# Side-chain replacements in an antibody Fv modelled against acylphosphatase

The target was an acylphosphatase from Eumetazoa: MSADLLSVDFEVFGKVQGVFFRKYTQSEAKKLGLVGWVRNTAAGTVQGRVQGPGDQVRQMQEWLKTTGSPQSRIVQAQFTNEQKVQALDFTDFQVVRT

The starting antibody Fv had these sequences: VH: QVQLQQSGPRLVRPSQTLSLTCAISGDSVSTALLFWSWIRQSPSRGLEWLGRTYFLGGVENDYAVSVKSRITVNPDTSRNQFTLQLNSVTPEDTALYYCARLYLDDPERNIWGQGTLVTVSS VL: QSALTQPASVSGSPGQSITISCTGTSSMIEYLDVVSWYQQHPDKAPKVLLYEVDLRLSGVSSRFSGSKSGNTASLTISGLQAEDQADYHCSSEAPYDPVVFGGGTKLTVL

Predicted complex (target, then binder):
């Protein structure tokens, strides 16, 4: 059982804007007990950061690669800055709307 | 700012094709992942989303199940517009038709056309 | 024939609060947080008041609020005003369509 906390940045490409992708990302992250944020980009992608226990972060990464929101079509999910952290930087998982 | 201007006939005979056009100013129909939709409204059926067109590596469409066999929505990049074609119409297709740039989870970005009342009758 | 059921009409007096219901299936309402509410005045296109159950668009009065319980989403209008007299439509995702609207509710302010 890993007590390690992981932090992962993600960017998801495809039919991912205008399909509630951010809302479903928030819901899945909260279900898994994860924290972080998600937003739409000007390039038509969805990006964010997710943090929490390693096993749950891995489950979230799989959801971002293969599932997404019901009306989405994921072409690719990219993950960067995957690292162990000593503490969580957030208290909740937020949709950033700008 | 972005504006949508609708055009097309107001009377269509049963079994014919209903065709409407939505001209776009202040935006480009071909910009990736902008959802260009058609919605209609009638007293008996209320608001109905019919379908949309958008660009993602090429032209993509989503159509409502109820009209999927009869509908085509096409962009026209040279005229910066998009069209609705609904085949084999009946009087039940009589409605007020709207075009829209429609984002369900980002509605601050929504823009609606002025509406076109289309009557289907003999 | 709509998968989302709204009352056909609701009425209230100025200053009162009213609630408009929107009932659907578990897959459309209970398990999703994607209900929207539209206000439509005569001869105008609908405009969004609320989305994702309870998020107000900028410029929409806090008199408008949204909630859900089980398979029913609700729009509440407090401090009812004459200009609130309009048609109100709910919407949500359906299994095969990205948006389905309710049948609409005519609000009369008496």
């Amino acid at each position: 059982m890993s007590a390690d906390l992981l932090s992962v940045d993600f960017e998801v490409f495809g039919k991912v804007q205008g399909v509630f992708f951010r809302k479903y990302t928030q819901s899945e992250a909260k279900k898994l007990g994860l924290v972080g944020w998600v937003r739409n980009t000007a390039a038509g992608t969805v990006q964010g950061r997710v943090q929490g226990p390693g096993d749950q972060v891995r489950q979230m990464q799989e959801w971002l690669k293969t599932t997404g929101s019901p009306q989405s079509r994921i072409v690719q999910a990219q993950f960067t800055n995957e690292q162990k952290v000593q503490a969580l930087d957030f208290t909740d998982f937020q949709v950033v709307r700008t | 700012q972005v504006q949508l201007q609708q055009s097309g006939p107001r009377l269509v005979r049963p079994s014919q094709t209903l065709s409407l056009t939505c001209a776009i100013s202040g935006d480009s129909v071909s910009t990736a992942l902008l959802f260009w939709s058609w919605i209609r409204q009638s007293p008996s059926r209320g608001l109905e989303w019919l379908g949309r067109t958008y660009f993602l590596g090429g032209v993509e469409n989503d159509y409502a199940v109820s009209v999927k066999s009869r509908i085509t929505v096409n962009p026209d990049t040279s005229r910066n517009q998009f069209t609705l074609q609904l085949n084999s119409v009946t009087p039940e297709d009589t409605a007020l038709y709207y075009c829209a740039r429609l984002y369900l989870d980002d509605p601050e970005r929504n823009i609606w056309g002025q509406g076109t009342l289309v009557t289907v009758s003999s | 024939q709509s998968a989302l059921t709204q009352p056909a009409s609701v009425s209230g007096s100025p200053g009162q609060s009213i609630t408009i219901s929107c009932t659907g299936t578990s897959s459309m309402i209970e398990y999703l947080d994607v209900v929207s509410w539209y206000q439509q005045h005569p001869d105008k296109a609908p405009k969004v008041l609320l989305y994702e159950v309870d998020l107000r668009l900028s410029g929409v009065s806090s008199r408008f609020s949204g909630s859900k319980s089980g398979n029913t989403a609700s729009l509440t209008i407090s401090g009812l005003q004459a200009e609130d007299q309009a048609d109100y439509h709910c919407s949500s995702e359906a299994p095969y369509d990205p948006v389905v609207f309710g049948g609409g509710t005519k609000l009369t302010v008496l």

Residues are numbered sequentially along each chain, not by an antibody scheme. H: and L: mark the heavy and light chains, and unprefixed residues belong to the target. All structures were predicted, and every outcome came from comparing modelled interfaces, not from measurement.

The site comprised the loop from Q17 to F20, the adjoining helix bearing R22, K23 and Y24, the strand residues G14, K15 and R73, and the loop residues P70, Q71 and R97. It thus combined aromatic surface with several positive charges.

## 1. H:L56->V + L:P98->E

H:L56 in CDR-H2 lay against G14 and K15, while L:P98 in CDR-L3 rested on Q71. The candidate ranked lower than the starting design. Both new side chains only grazed those partners, so lost packing at either position could have been responsible.

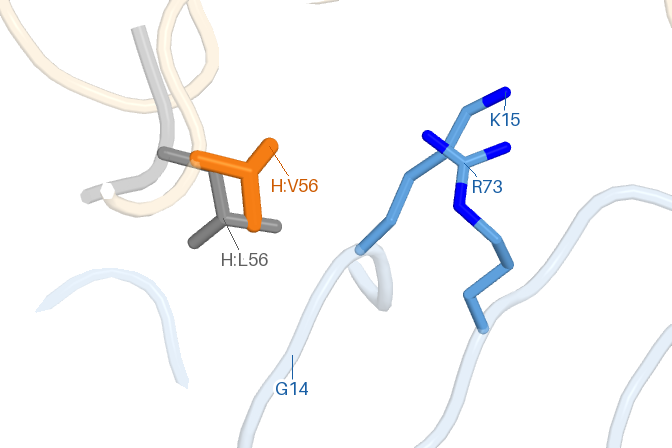
H:L56->V is shown with G14, K15 and R73, with the old side chain gray, the new one orange and target residues blue. The close-ups each come from a single predicted structure, whose polar contacts are dashed; only those that persist from model to model count as bonds in the text.

## 2. H:L56->V + L:Y31->F

The same replacement beside G14 and K15 was paired with one at L:Y31, a CDR-L1 residue without stable target contact. The pair was predicted to bind worse than the start. Valine merely brushed G14, and H:F35 shifted from V19 to Q17. Valine may have been too short here, although it was never tried alone.

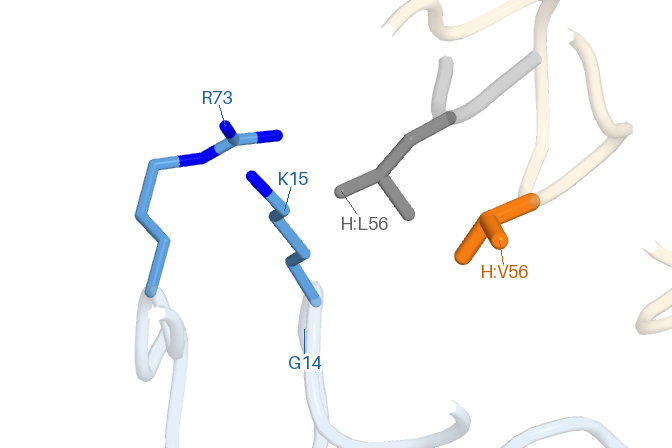
H:L56->V is shown beside G14, K15 and R73.

## 3. H:S30->T

H:S30 in CDR-H1 had no persistent partner on the target. Its replacement was predicted to be tolerated, ranking about level with the start, and was not retained. Threonine was equally unengaged, which probably left its extra methyl group little to affect.

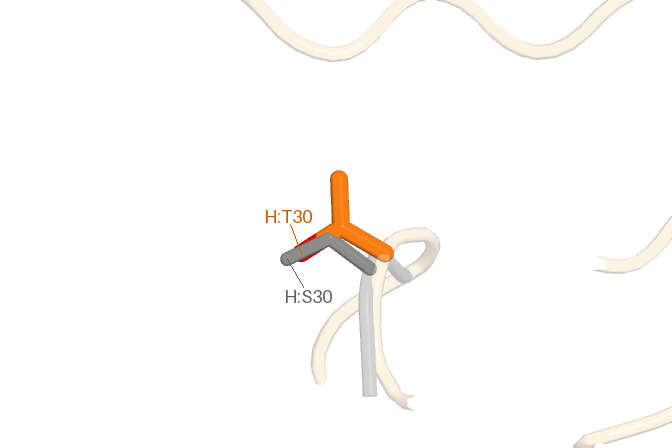
H:S30->T is shown with no target residue near enough to draw.

## 4. H:E60->D

H:E60 in CDR-H2 formed a salt bridge with R73. The candidate ranked higher and became the best design so far. Aspartate kept the same bridge, so the contacts did not explain the gain, though a shorter acid may lose less freedom on pairing.

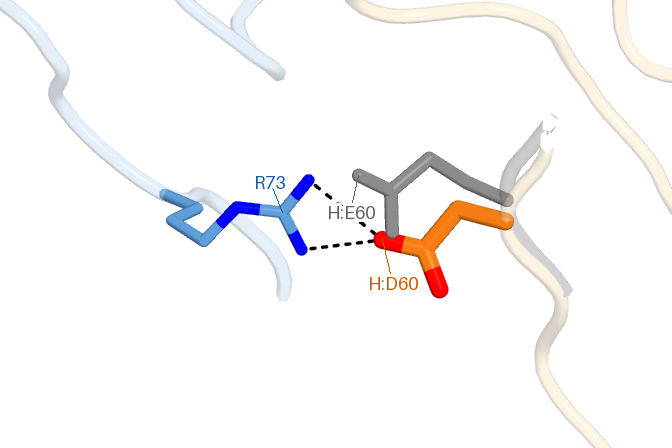
H:E60->D is shown with R73.

## 5. H:A32->Q + H:L33->G

In CDR-H1, H:A32 made no lasting contact, whereas H:L33 leaned on G44. Together the replacements were predicted to be advantageous, and both were carried forward. Neither new residue held a target contact, so the packing against G44 appeared dispensable. Glycine may have relaxed the loop, but the two effects could not be separated.

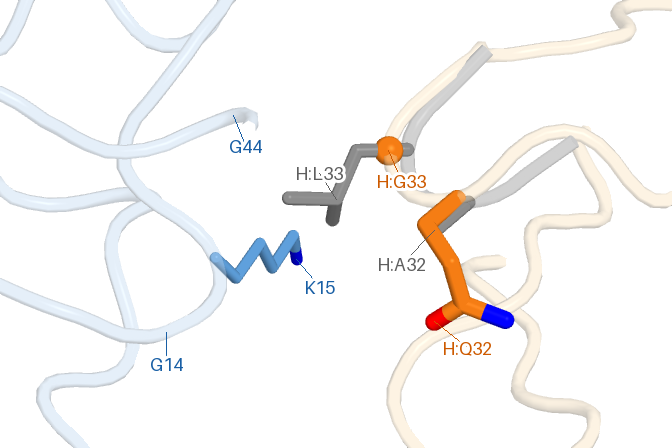
H:A32->Q + H:L33->G is shown with G14, K15 and G44.

## 6. H:Y103->I + L:I29->V

H:Y103 in CDR-H3 skimmed G18, and L:I29 in CDR-L1 did not engage the target. Predicted binding improved, making this the best design so far. The new residues were as peripheral as the old, but H:D105 gained a hydrogen bond to the V19 backbone. Isoleucine may have helped to position CDR-H3, although a light-chain contribution remained possible.

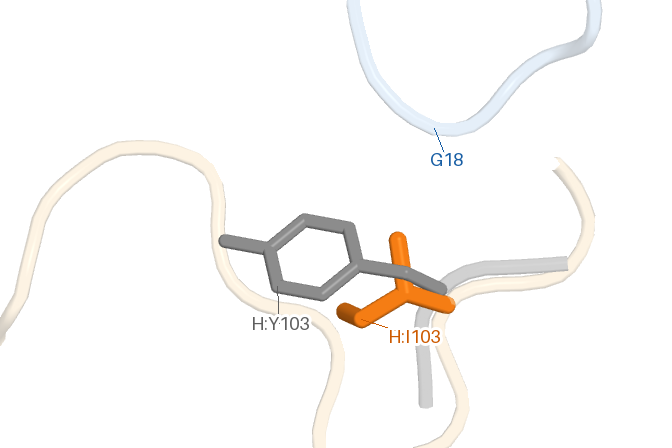
H:Y103->I is shown next to G18.

## 7. H:F35->G + L:P95->R

The ring of H:F35 in CDR-H1 covered K15, G18 and V19, while L:P95 in CDR-L3 had no regular partner. This candidate ranked below the best design so far. Glycine lost the ring's contacts, and arginine scarcely reached Q71. The hydrogen bonds from H:Y54 to K15 and H:D105 to V19 also disappeared, suggesting that the ring supported its neighbours.

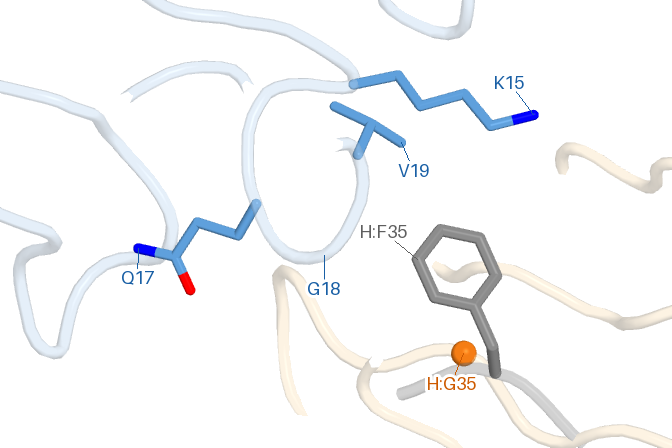
H:F35->G is shown with K15, Q17, G18 and V19.

## 8. H:L104->I + H:D105->S

In CDR-H3, H:L104 sat against F20. H:D105 hydrogen-bonded to the backbone of G18, V19 and F20 and formed a salt bridge with R22. Replacing both was predicted to be severely damaging. The complex could not be modelled reliably, so no new contacts could be read, and loss of the carboxylate was only a plausible cause.

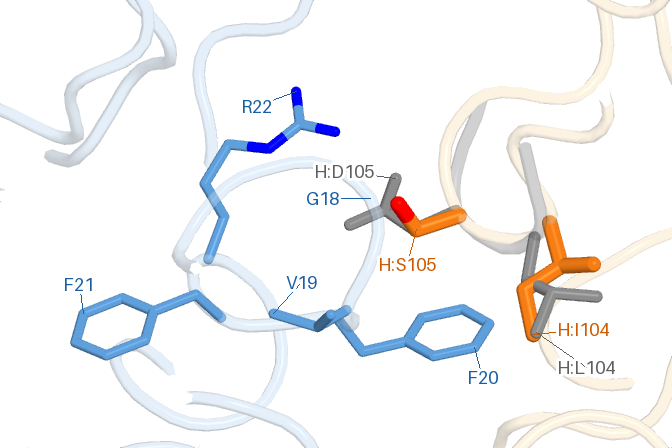
H:L104->I + H:D105->S is shown with G18, V19, F20, F21 and R22.

## 9. H:I103->L + L:L55->E

H:I103 lightly touched G18, as L:L55 in CDR-L2 did R97. The candidate ranked far lower. Leucine lost touch with G18, glutamate formed no salt bridge with R97, and the bond from H:D105 to V19 was gone. Altered branching may have shifted CDR-H3, and the unpaired charge may have added a cost.

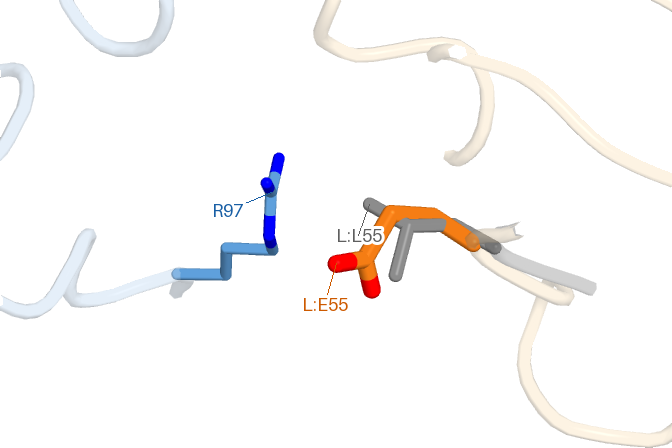
L:L55->E is shown beside R97.

## 10. H:I103->H

Here H:I103, at the fringe of G18, was replaced alone. Predicted binding was much worse. Histidine still grazed G18, but H:D105 lost its bond to V19, and new light-chain contacts with K23 and R97 did not compensate. That bond appeared with isoleucine but not tyrosine, leucine or histidine, suggesting that a β-branched side chain helped to shape the loop.

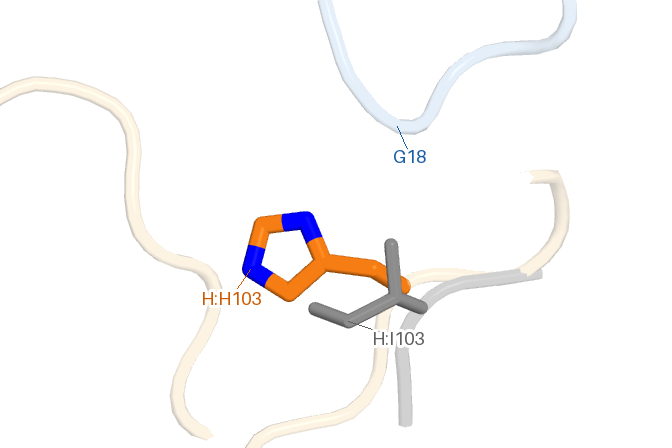
H:I103->H is shown with G18.

## 11. H:Q32->A + L:E93->L

H:Q32 had no stable contact, whereas L:E93 in CDR-L3 lay against F20 and Y24 and hydrogen-bonded to the latter. The combination ranked lower. Leucine contacted P70 and Q71 instead, and H:D105 lost its bond to G18. Leucine's inability to bond with Y24 offered a likely reason, though the return to alanine could also have mattered.

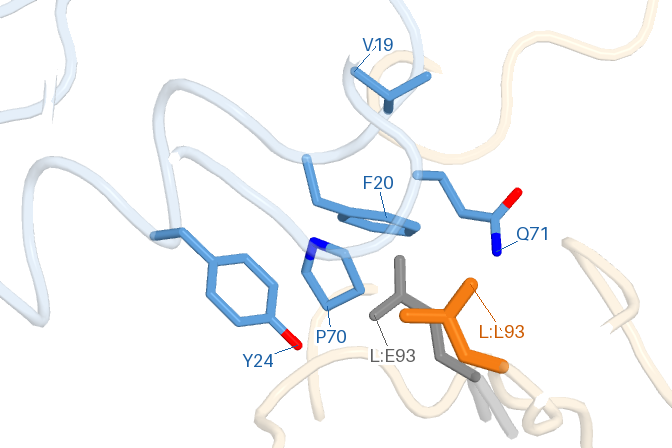
L:E93->L is shown among V19, F20, Y24, P70 and Q71.

## 12. H:F35->G

This candidate removed only the ring that covered K15, G18 and V19. The replacement was predicted to be damaging. As in candidate 7, glycine held no contact, H:Y54 moved its hydrogen bond from K15 to the Q17 backbone, and H:D105 released V19. Losing the ring was therefore enough to cause this rearrangement, probably by leaving a gap.

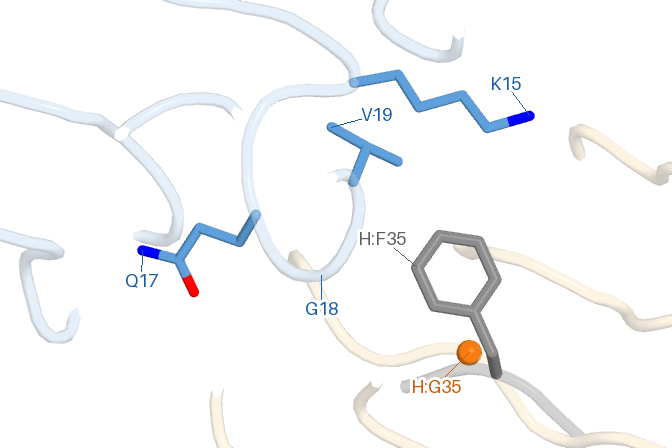
H:F35->G is shown beside K15, Q17, G18 and V19.

## 13. L:L55->D

L:L55 made only glancing contact with R97. With aspartate there, the design ranked lower. The contact remained marginal and gave no clear explanation. Like glutamate earlier, aspartate formed no salt bridge, so it may have added unpaired charge near L:E52, which already engaged R97.

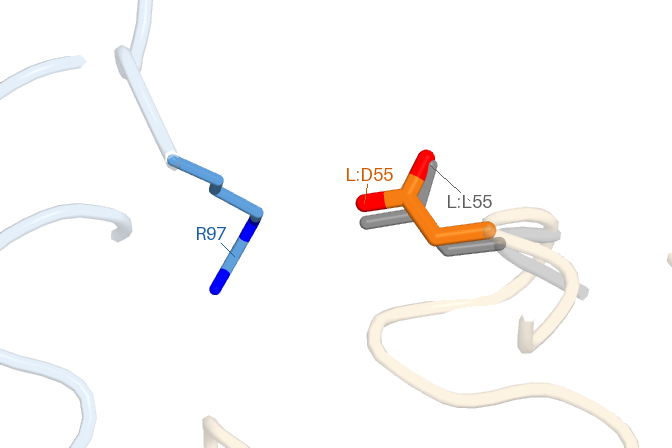
L:L55->D is shown with R97.

## 14. H:F35->G + L:E93->Y

H:F35 lay over K15, G18 and V19, and L:E93 met F20 and Y24. The candidate was predicted to bind far worse. Tyrosine spread across F20, Y24, P70 and Q71, hydrogen-bonding to the Q71 backbone instead of Y24, while glycine again held nothing. The fall exceeded that for H:F35->G alone, suggesting that, in this setting, broader packing could not replace glutamate's charge or its bond to Y24.

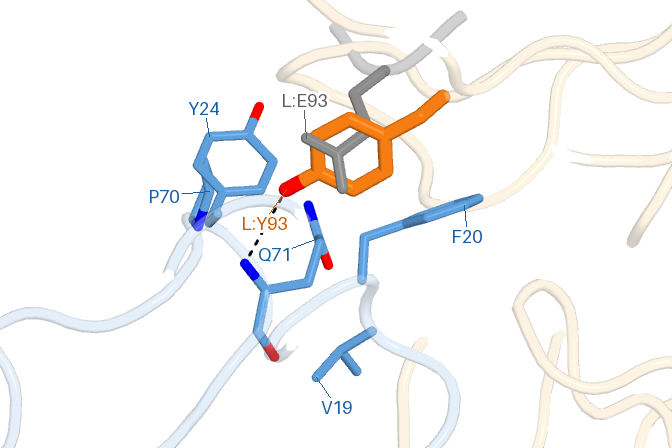
L:E93->Y is shown with V19, F20, Y24, P70 and Q71.

## 15. H:L56->T + L:E52->S

H:L56 contacted G14 and K15, while L:E52 in CDR-L2 rested against F20 and K23 and formed a salt bridge with R97. The pair ranked far below the best design so far. Threonine preserved leucine's contacts, but serine only brushed F20, and L:E93 lost its F20 contact and Y24 hydrogen bond. These changes pointed to the light-chain replacement without isolating it.

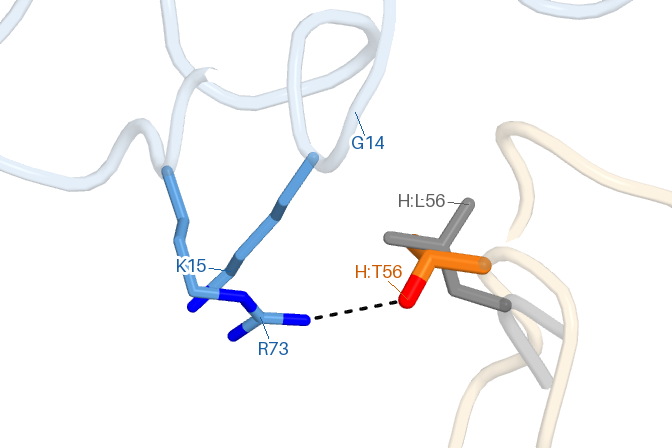
H:L56->T is shown with G14, K15 and R73.

## 16. H:F35->D + H:D105->S

H:F35 covered K15, G18 and V19, and H:D105 joined the target loop's backbone to R22. The replacements were predicted to be strongly damaging. H:D35 formed a salt bridge with K15, but H:Y54 and H:D62 lost their polar bonds to that lysine. Serine retained the hydrogen bonds to the loop, while its backbone lost R97 and the R22 salt bridge passed to H:D106. The rearranged charges apparently substituted poorly, although neither replacement could be blamed alone.

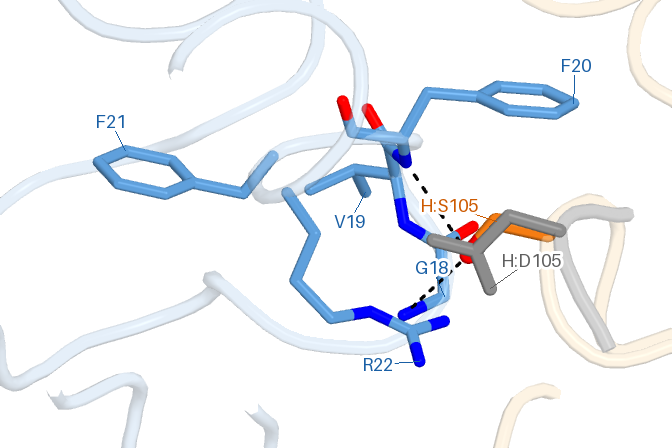
H:D105->S is shown with G18, V19, F20, F21 and R22.

## The resulting design and the target's preferences

Candidate 6 was the best overall. It carried H:A32->Q + H:L33->G + H:E60->D + H:Y103->I + L:I29->V and ranked far higher than the start, with a confidently predicted interface.

Its sequences were: VH: QVQLQQSGPRLVRPSQTLSLTCAISGDSVSTQGLFWSWIRQSPSRGLEWLGRTYFLGGVDNDYAVSVKSRITVNPDTSRNQFTLQLNSVTPEDTALYYCARLILDDPERNIWGQGTLVTVSS VL: QSALTQPASVSGSPGQSITISCTGTSSMVEYLDVVSWYQQHPDKAPKVLLYEVDLRLSGVSSRFSGSKSGNTASLTISGLQAEDQADYHCSSEAPYDPVVFGGGTKLTVL

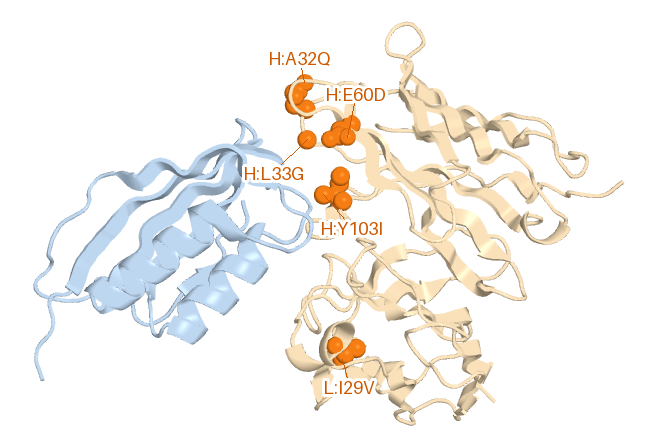
The whole final complex is shown with the target pale blue, the binder pale orange and side chains that differ from the start as orange spheres.

The predictions favored acids placed to meet the target's basic residues: H:D105 at R22 and the adjacent loop backbone, L:E52 at R97, H:D62 at K15, and aspartate over glutamate at H:60, facing R73. They also favored an aromatic ring at H:35 and a glutamate at L:93 able to bond with Y24. Leucines at H:56 and H:104 supplied nonpolar contact with the G14–K15 segment and F20, respectively. Apart from H:35 and H:60, these assignments rested on contacts or paired replacements.

At the margins, the predictions favored isoleucine at H:103 and the pair H:Q32 and H:G33, probably for loop shape. They disfavored removing the H:F35 ring, adding an acid at L:55 merely because R97 was near, and combinations that exchanged an engaged acid for a neutral residue, even one that touched more of the target.